Scientist: The target is DNA-damage-inducible protein D from Bacteroidota, possibly just one domain: MKKIETIVPYNQNVPLHIGAFIEAIEQLEMHFNAASMEHFFESDKELGMAIKRAMAICRNLGFPLEQHFSKRYVSNSDSHNLKIDWQMSKTAYFLTMINGDPDNPLVGRFQWELLKKMV

The starting design is a 91-residue minibinder: SKVVSYKELYENPKESVDKLLDEARKNIESGDIQNALDILAFILIFIYIMGLLSEEKQVEFANTATEVAKLVRKDKEKVLKLIDKMKRILQ

A model of the two together, with the target as the first chain:
């Protein structure tokens, strides 16, 4: 991937780089959480495995997990059970989406589209 | 149950995003602002990464979503109109 070290023409109104776009989202008080991406996965099991894989990657890279994942307990209606809705950094959110099951065609397409934006 | 399945997102991405915008709208109308913003964040990421819109429309879509986030706790009626604008840009 080519490092972006040159000045982007300032007459562009919106950042074209994925990082700048994600920074804009963060500045807007929008949140990254597991529940919002449920539609991307076939099942809660796939989402759970994707989250575990993203956590493993963060550990292996030496990223402090508490800076990337936070538990939020939400109630199930009419039950004594609590459900975890993971709150995530932008890094964790993207790592989760690319670490779904390769048999899920959205996962492969998302990975491919991200790669295309890097090259 | 889910508003859209992963299969619908894959096979009919714009129609699926349109349904998710309707879900965000419903959440704003019912006062669940946090859930509406969570849905919009997914939509922004999905549309941008998957390249569903031209660059011009993508910029307009993102700028409109920015206005929604800034106004969602201040002016609900304007926010609902901005969501309708996002749906039009998607077409």
């Amino acid at each position: 991937m080519k490092k972006i070290e040159t000045i982007v023409p300032y007459n562009q109104n919106v950042p074209l780089h994925i990082g700048a776009f994600i920074e804009a989202i963060e500045q807007l008080e929008m949140h990254f959480n597991a529940a919002s991406m449920e539609h991307f996965f076939e099942s809660d099991k796939e989402l759970g495995m994707a989250i575990k894989r993203a956590m493993a990657i963060c550990r292996n890279l030496g990223f402090p997990l508490e800076q990337h994942f936070s538990k939020r307990y939400v109630s199930n209606s009419d039950s004594h059970n609590l459900k975890i809705d993971w709150q995530m950094s932008k890094t964790a959110y993207f790592l989760t989406m690319i670490n779904g099951d390769p048999d899920n065609p959205l996962v492969g397409r998302f990975q491919w589209e991200l790669l295309k934006k890097m090259v | 149950s889910k508003v859209v399945s992963y299969k619908e997102l894959y096979e009919n991405p714009k129609e699926s995003v349109d349904k998710l915008l309707d879900e965000a709208r419903k959440n704003i109308e019912s006062g669940d602002i946090q859930n509406a913003l969570d849905i919009l964040a997914f939509i922004l990421i999905f549309i941008y990464i998957m390249g569903l819109l031209s660059e011009e429309k993508q910029v307009e879509f993102a700028n409109t979503a920015t206005e929604v986030a800034k106004l969602v706790r201040k002016d609900k009626e304007k926010v609902l109109k901005l969501i309708d604008k996002m749906k039009r840009i998607l077409q």

How does it sit?

Colleague: Every structure and binding effect here is a computational prediction, not a measurement. The binder's third helix lays Phe42, Leu44, Ile45 and Ile49 across a hydrophobic surface that includes target Phe21, Phe40, Phe94 and Phe110. Its opening loop and first helix gather around target His39.

Scientist: That is our template. What comes of E55I and N63Y, in the fourth helix?

Colleague: Predicted binding is about unchanged, so the template stays. Ile55 reaches target His17 and Tyr63 reaches Ala20, where the old residues hardly engage. Binder Asp38 loses its hydrogen bond to target Asn33, perhaps offsetting the added packing.

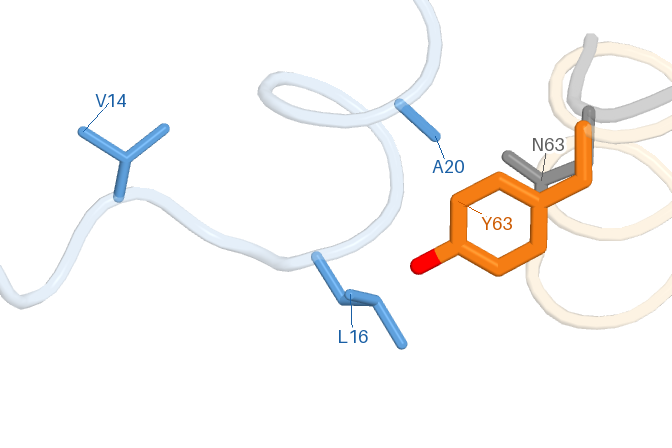
N63Y near target Val14, Leu16 and Ala20, with the old side chain gray, the new one orange and target residues blue. Dashes in these pictures mark polar contacts in a single prediction; some don't hold up in repeat predictions, and the text doesn't count them.

Scientist: And I45Y with Y48R, in the third helix?

Colleague: That is a predicted loss. The pose shifts, and position 45 trades target Tyr93 and Phe110 for Ile18 and Lys90. Arg48 lacks the tyrosine's hydrogen bond to the target Ile18 backbone and sits near Lys117, where like charges may repel.

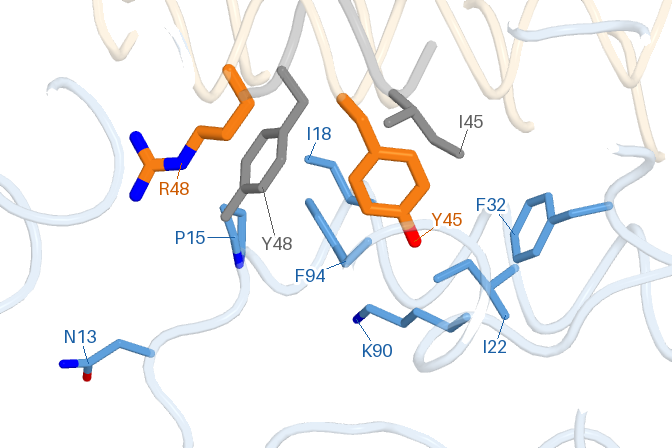
I45Y and Y48R with target Ile18, Phe32, Lys90 and Phe94.

Scientist: What about F42N and I49R, on that same helix?

Colleague: Predicted binding is sharply reduced, and no reliable placement emerges. In the template, both positions cover target aromatics, including Phe40 and Phe110, which probably make poor surroundings for an amide or a charge.

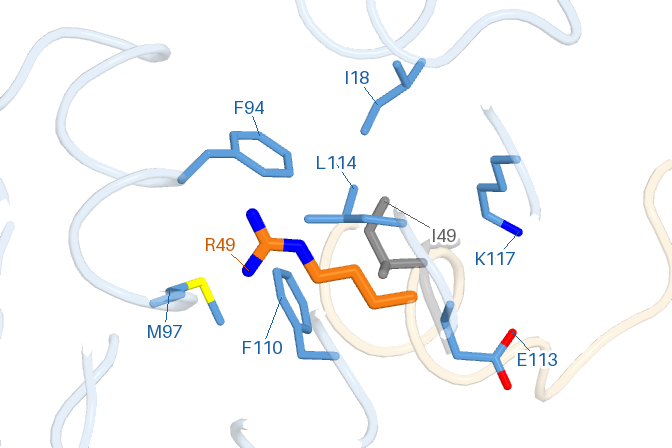
I49R laid onto the template's pose, near target Ile18, Phe94, Phe110 and Lys117.

Scientist: Suppose the first helix takes Y6K and Y10F, alongside F42W?

Colleague: They are expected to hurt badly. Lys6 forms a salt bridge with target Glu42 but leaves Phe41 and Asn104, while Phe10 keeps the tyrosine's partners. Trp42 loses target Ser36 and Met97 as the pose shifts, so the larger ring may fit poorly.

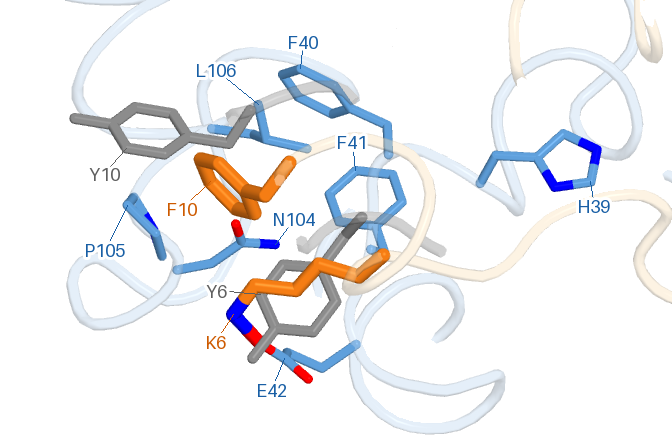
Y6K and Y10F with target Phe41, Glu42, Pro105 and Leu106.

Scientist: How do V4H in the opening loop and A69L in the fourth helix fare?

Colleague: Predicted binding is reduced. Leu69 adds target Ala24 to its Leu28 contact, but His4 gives up valine's packing against target His39. Binder Lys2 also loses its hydrogen bonds to the target backbone, suggesting a loosened loop.

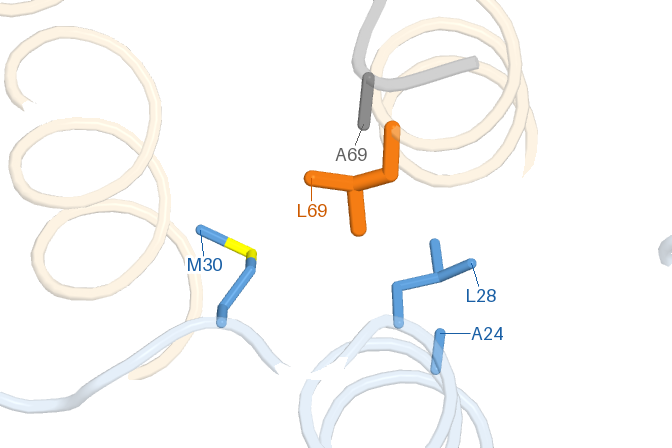
A69L beside target Ala24, Leu28 and Met30.

Scientist: And V3N in that loop, with A41W and I49H in the third helix?

Colleague: A large predicted loss follows, with the pose too uncertain to read. Tryptophan may crowd the spot where alanine meets target Met30, and histidine may replace isoleucine's hydrophobic packing poorly. No mutation is isolated.

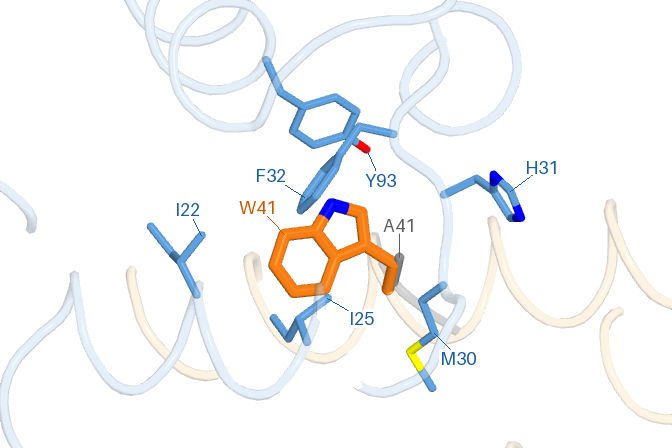
A41W laid onto the template's pose, near target Ile22, Met30, Phe32 and Tyr93.

Scientist: What does a round of Y6F, A41L and E55K give?

Colleague: A predicted gain, and this becomes the template. In a shifted pose, position 41 leaves target Met30 for Phe21, Ile22, Phe32 and Tyr93, plausibly filling hydrophobic space that alanine cannot. Phe6 loses a backbone hydrogen bond to target His39 but adds Phe40, Pro105 and Leu106. Lys55 now rests against target Gln12 and Val14.

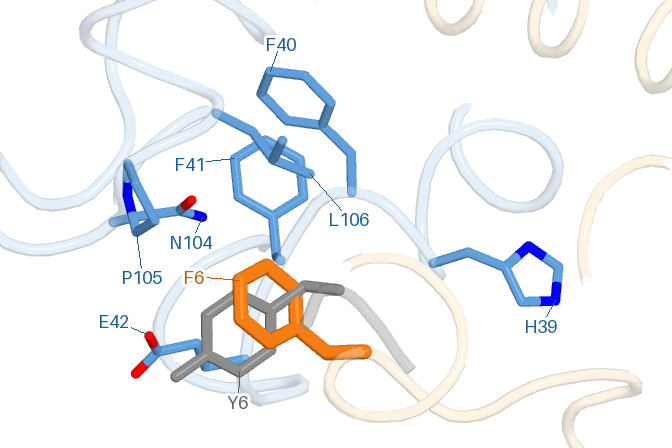
Y6F among target Phe40, Phe41, Glu42, Pro105 and Leu106.

Scientist: From there, what about F6S and Y48N?

Colleague: Predicted binding falls steeply. Ser6 regains the backbone bond to target His39 but loses Phe40 and Asn104 through Leu106. Asn48 keeps target Ile18 while dropping Val14, Pro15 and Glu113. Small polar residues apparently cannot replace the rings' broad coverage.

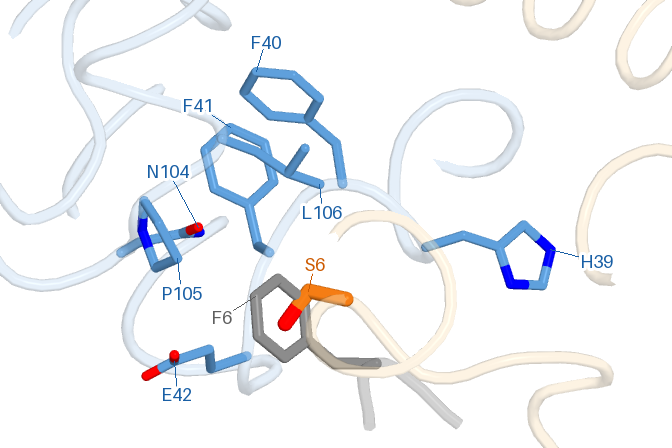
F6S with target His39, Phe40, Phe41 and Glu42.

Scientist: And L41A with K55E, restoring their starting residues?

Colleague: This is expected to hurt greatly. The pose moves, Ala41 touches only target Met30 and Phe32, and Glu55 exchanges target Gln12 and Val14 for His17. Since binder Phe6 remains, the earlier gain seems to need Leu41, Lys55 or both.

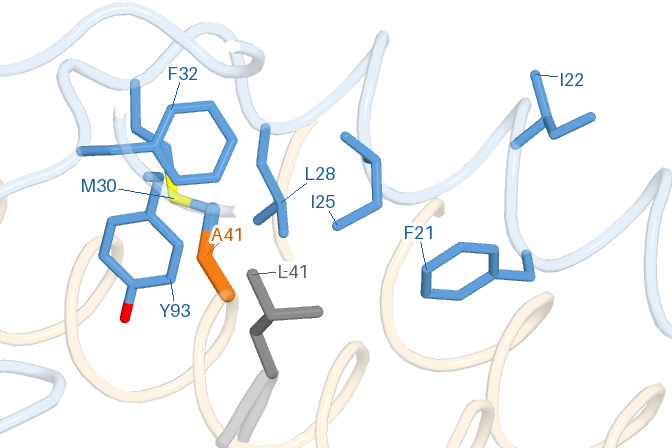
L41A with target Phe21, Ile22, Met30, Phe32 and Tyr93.

Scientist: What happens with L9N in the first helix, plus F42N and L44W in the third?

Colleague: They bring a large predicted loss. Asn9 lets go of target His39, and Trp44 swaps target Phe21 for Val14. Asn42 hydrogen-bonds to target Tyr93 and the Ser36 backbone, but those bonds probably cannot repay the phenylalanine's lost packing against Phe40 and Met97.

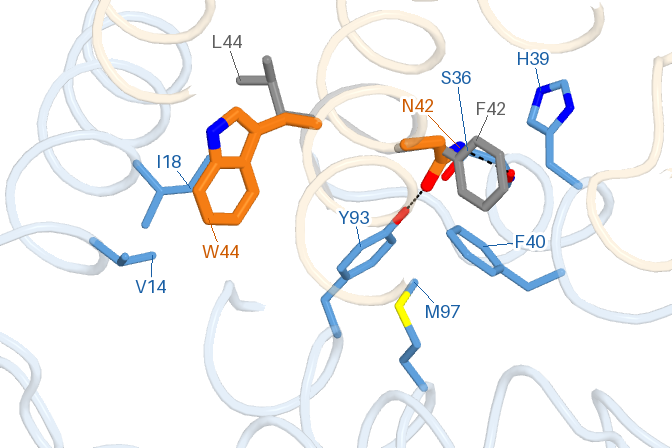
F42N and L44W with target Val14, Ile18, Ser36, Phe40 and Tyr93.

Scientist: How about L40I and I45Y, both in the third helix?

Colleague: Predicted binding is greatly reduced, leaving no trustworthy pose. In the template, Leu40 meets target Phe21, and Ile45 nestles against target Phe94, Met97 and Phe110. Tyrosine at 45 has now appeared in two losses, so its bulk and hydroxyl are suspect.

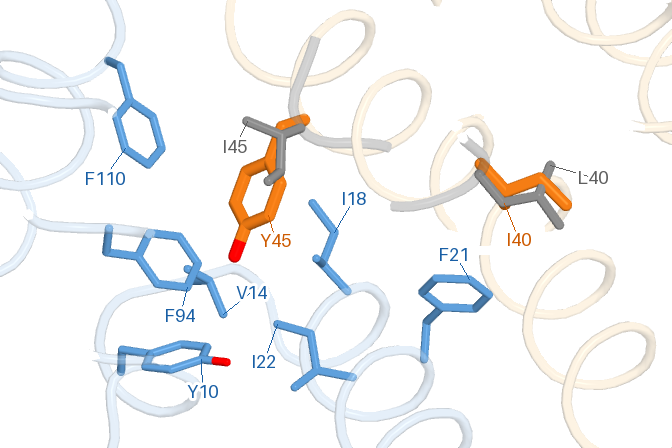
I45Y and L40I with target Ile18, Phe21, Phe94 and Phe110.

Scientist: And N12K, in the loop after the first helix, with D38S in the third?

Colleague: Predicted binding is greatly improved, making this the template. Position 12 has no stable target contact before or after. Ser38 keeps aspartate's hydrogen bond to the target Asn33 backbone, loses the one to its side chain, and bonds through its own backbone to target Ser36. Binder Gln34 now bonds to target Asn33, and binder Asp32 forms a salt bridge with target Arg72. The smaller serine may let this polar network settle, though Lys12 could contribute.

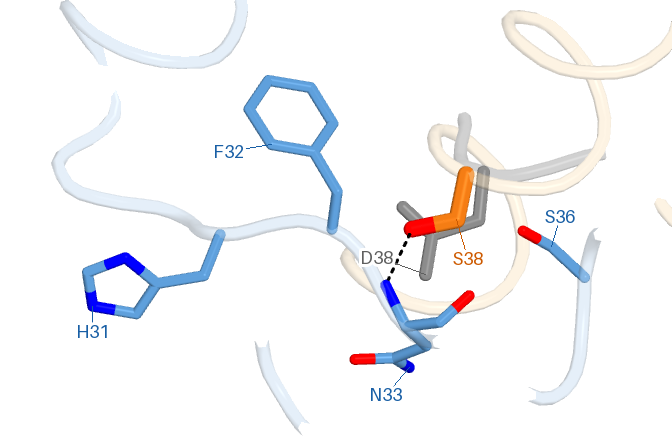
D38S beside target His31, Phe32, Asn33 and Ser36.

Scientist: What about L40I with E56R and N63V in the fourth helix?

Colleague: There is no clear predicted change, so the template stands. Ile40 still meets target Phe21. Arg56 and Val63 give up hydrogen bonds to target Gln12 and His17 for packing on its N-terminal stretch, suggesting an adaptable edge.

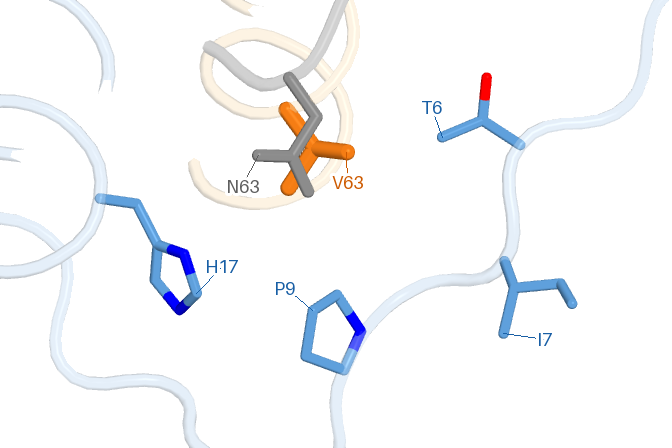
N63V with target Thr6, Ile7, Pro9 and His17.

Scientist: And L40I alongside V4S and the second-helix mutation L20H?

Colleague: Predicted binding stays about level, and nothing carries forward. Ser4 keeps the hydrogen bond to target His39, which uses the binder's backbone, while His20 only grazes that residue. Ile40 again preserves its contact, pointing to I45Y as the likelier culprit in their shared round.

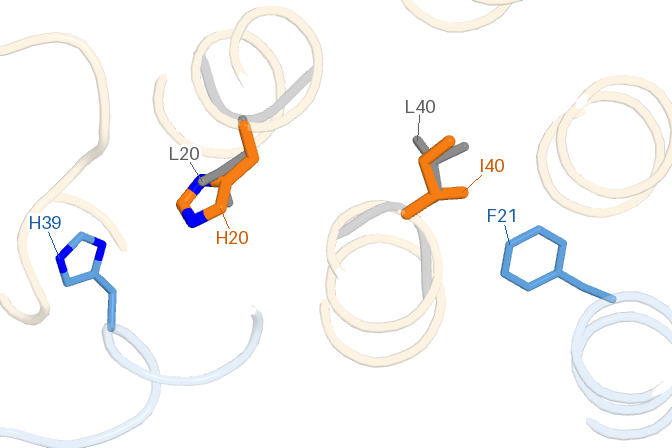
L40I and L20H with target Phe21 and His39.

Scientist: What do L20R and I33V, early in the third helix, do together?

Colleague: They leave predicted binding essentially unchanged, and the template holds. Arg20 replaces packing against target His39 with a hydrogen bond to the Ser36 backbone. Val33, though shorter than isoleucine, still reaches target Met30.

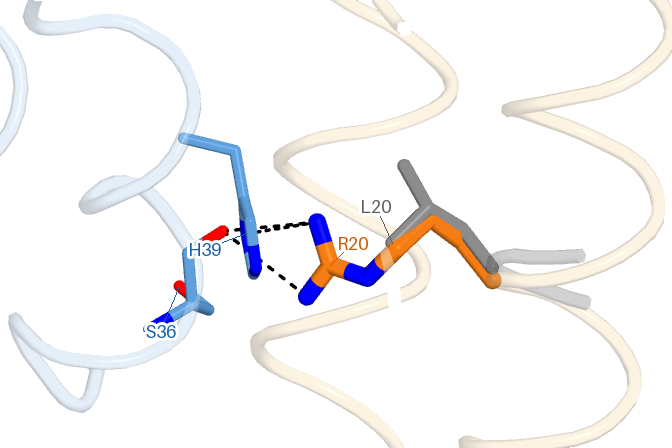
L20R near target Ser36 and His39.

Scientist: And S38Q, F42M and I45M, along the third helix?

Colleague: The predicted loss is large. Gln38 adds hydrogen bonds, yet binder Asp32, Gln34 and Asn35 lose their links to target Arg72, Gln87 and Asn33. Both methionines lose target Met97, and Met45 also loses Tyr93. Shape may matter here as much as hydrophobicity, but the mutations' effects cannot be separated.

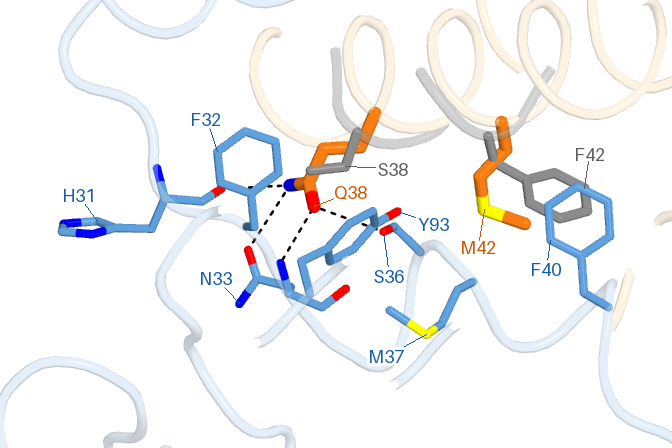
S38Q and F42M with target His31, Asn33, Ser36, Met37 and Phe40.

Scientist: Which design comes out best overall?

Colleague: The one carrying Y6F, N12K, D38S, A41L and E55K. Its interface is confidently modelled, and its predicted binding is far better than the start's: SKVVSFKELYEKPKESVDKLLDEARKNIESGDIQNALSILLFILIFIYIMGLLSKEKQVEFANTATEVAKLVRKDKEKVLKLIDKMKRILQ

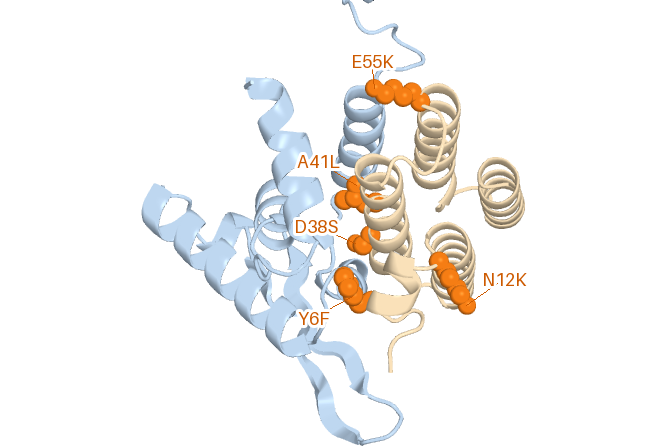
The final complex, with the target pale blue, the binder pale orange and side chains that differ from the start as orange spheres.

Scientist: So what does this target want from a binder?

Colleague: The predictions favor a closely fitted hydrophobic third helix, with leucine at 41, phenylalanine at 42 and isoleucines at 45 and 49 against the target's aromatic surface. Binder Phe6 and Tyr48 extend that coverage with their rings. Beside target Asn33, they favor a small serine at 38, with binder Asp32, Gln34 and Asn35 supplying polar links. Lys12 and Lys55 accompany the gains, though their own contributions are unresolved.

Binder positions 20, 33, 40, 56 and 63 appear tolerant of the substitutions seen. With the caution that mutations always come in groups here, the predictions argue against polar or charged residues at 42 and 49, tryptophan at 41 or 42, tyrosine at 45, and giving up the rings at 6 and 48. A new hydrogen bond or salt bridge is not expected to make up for lost central packing.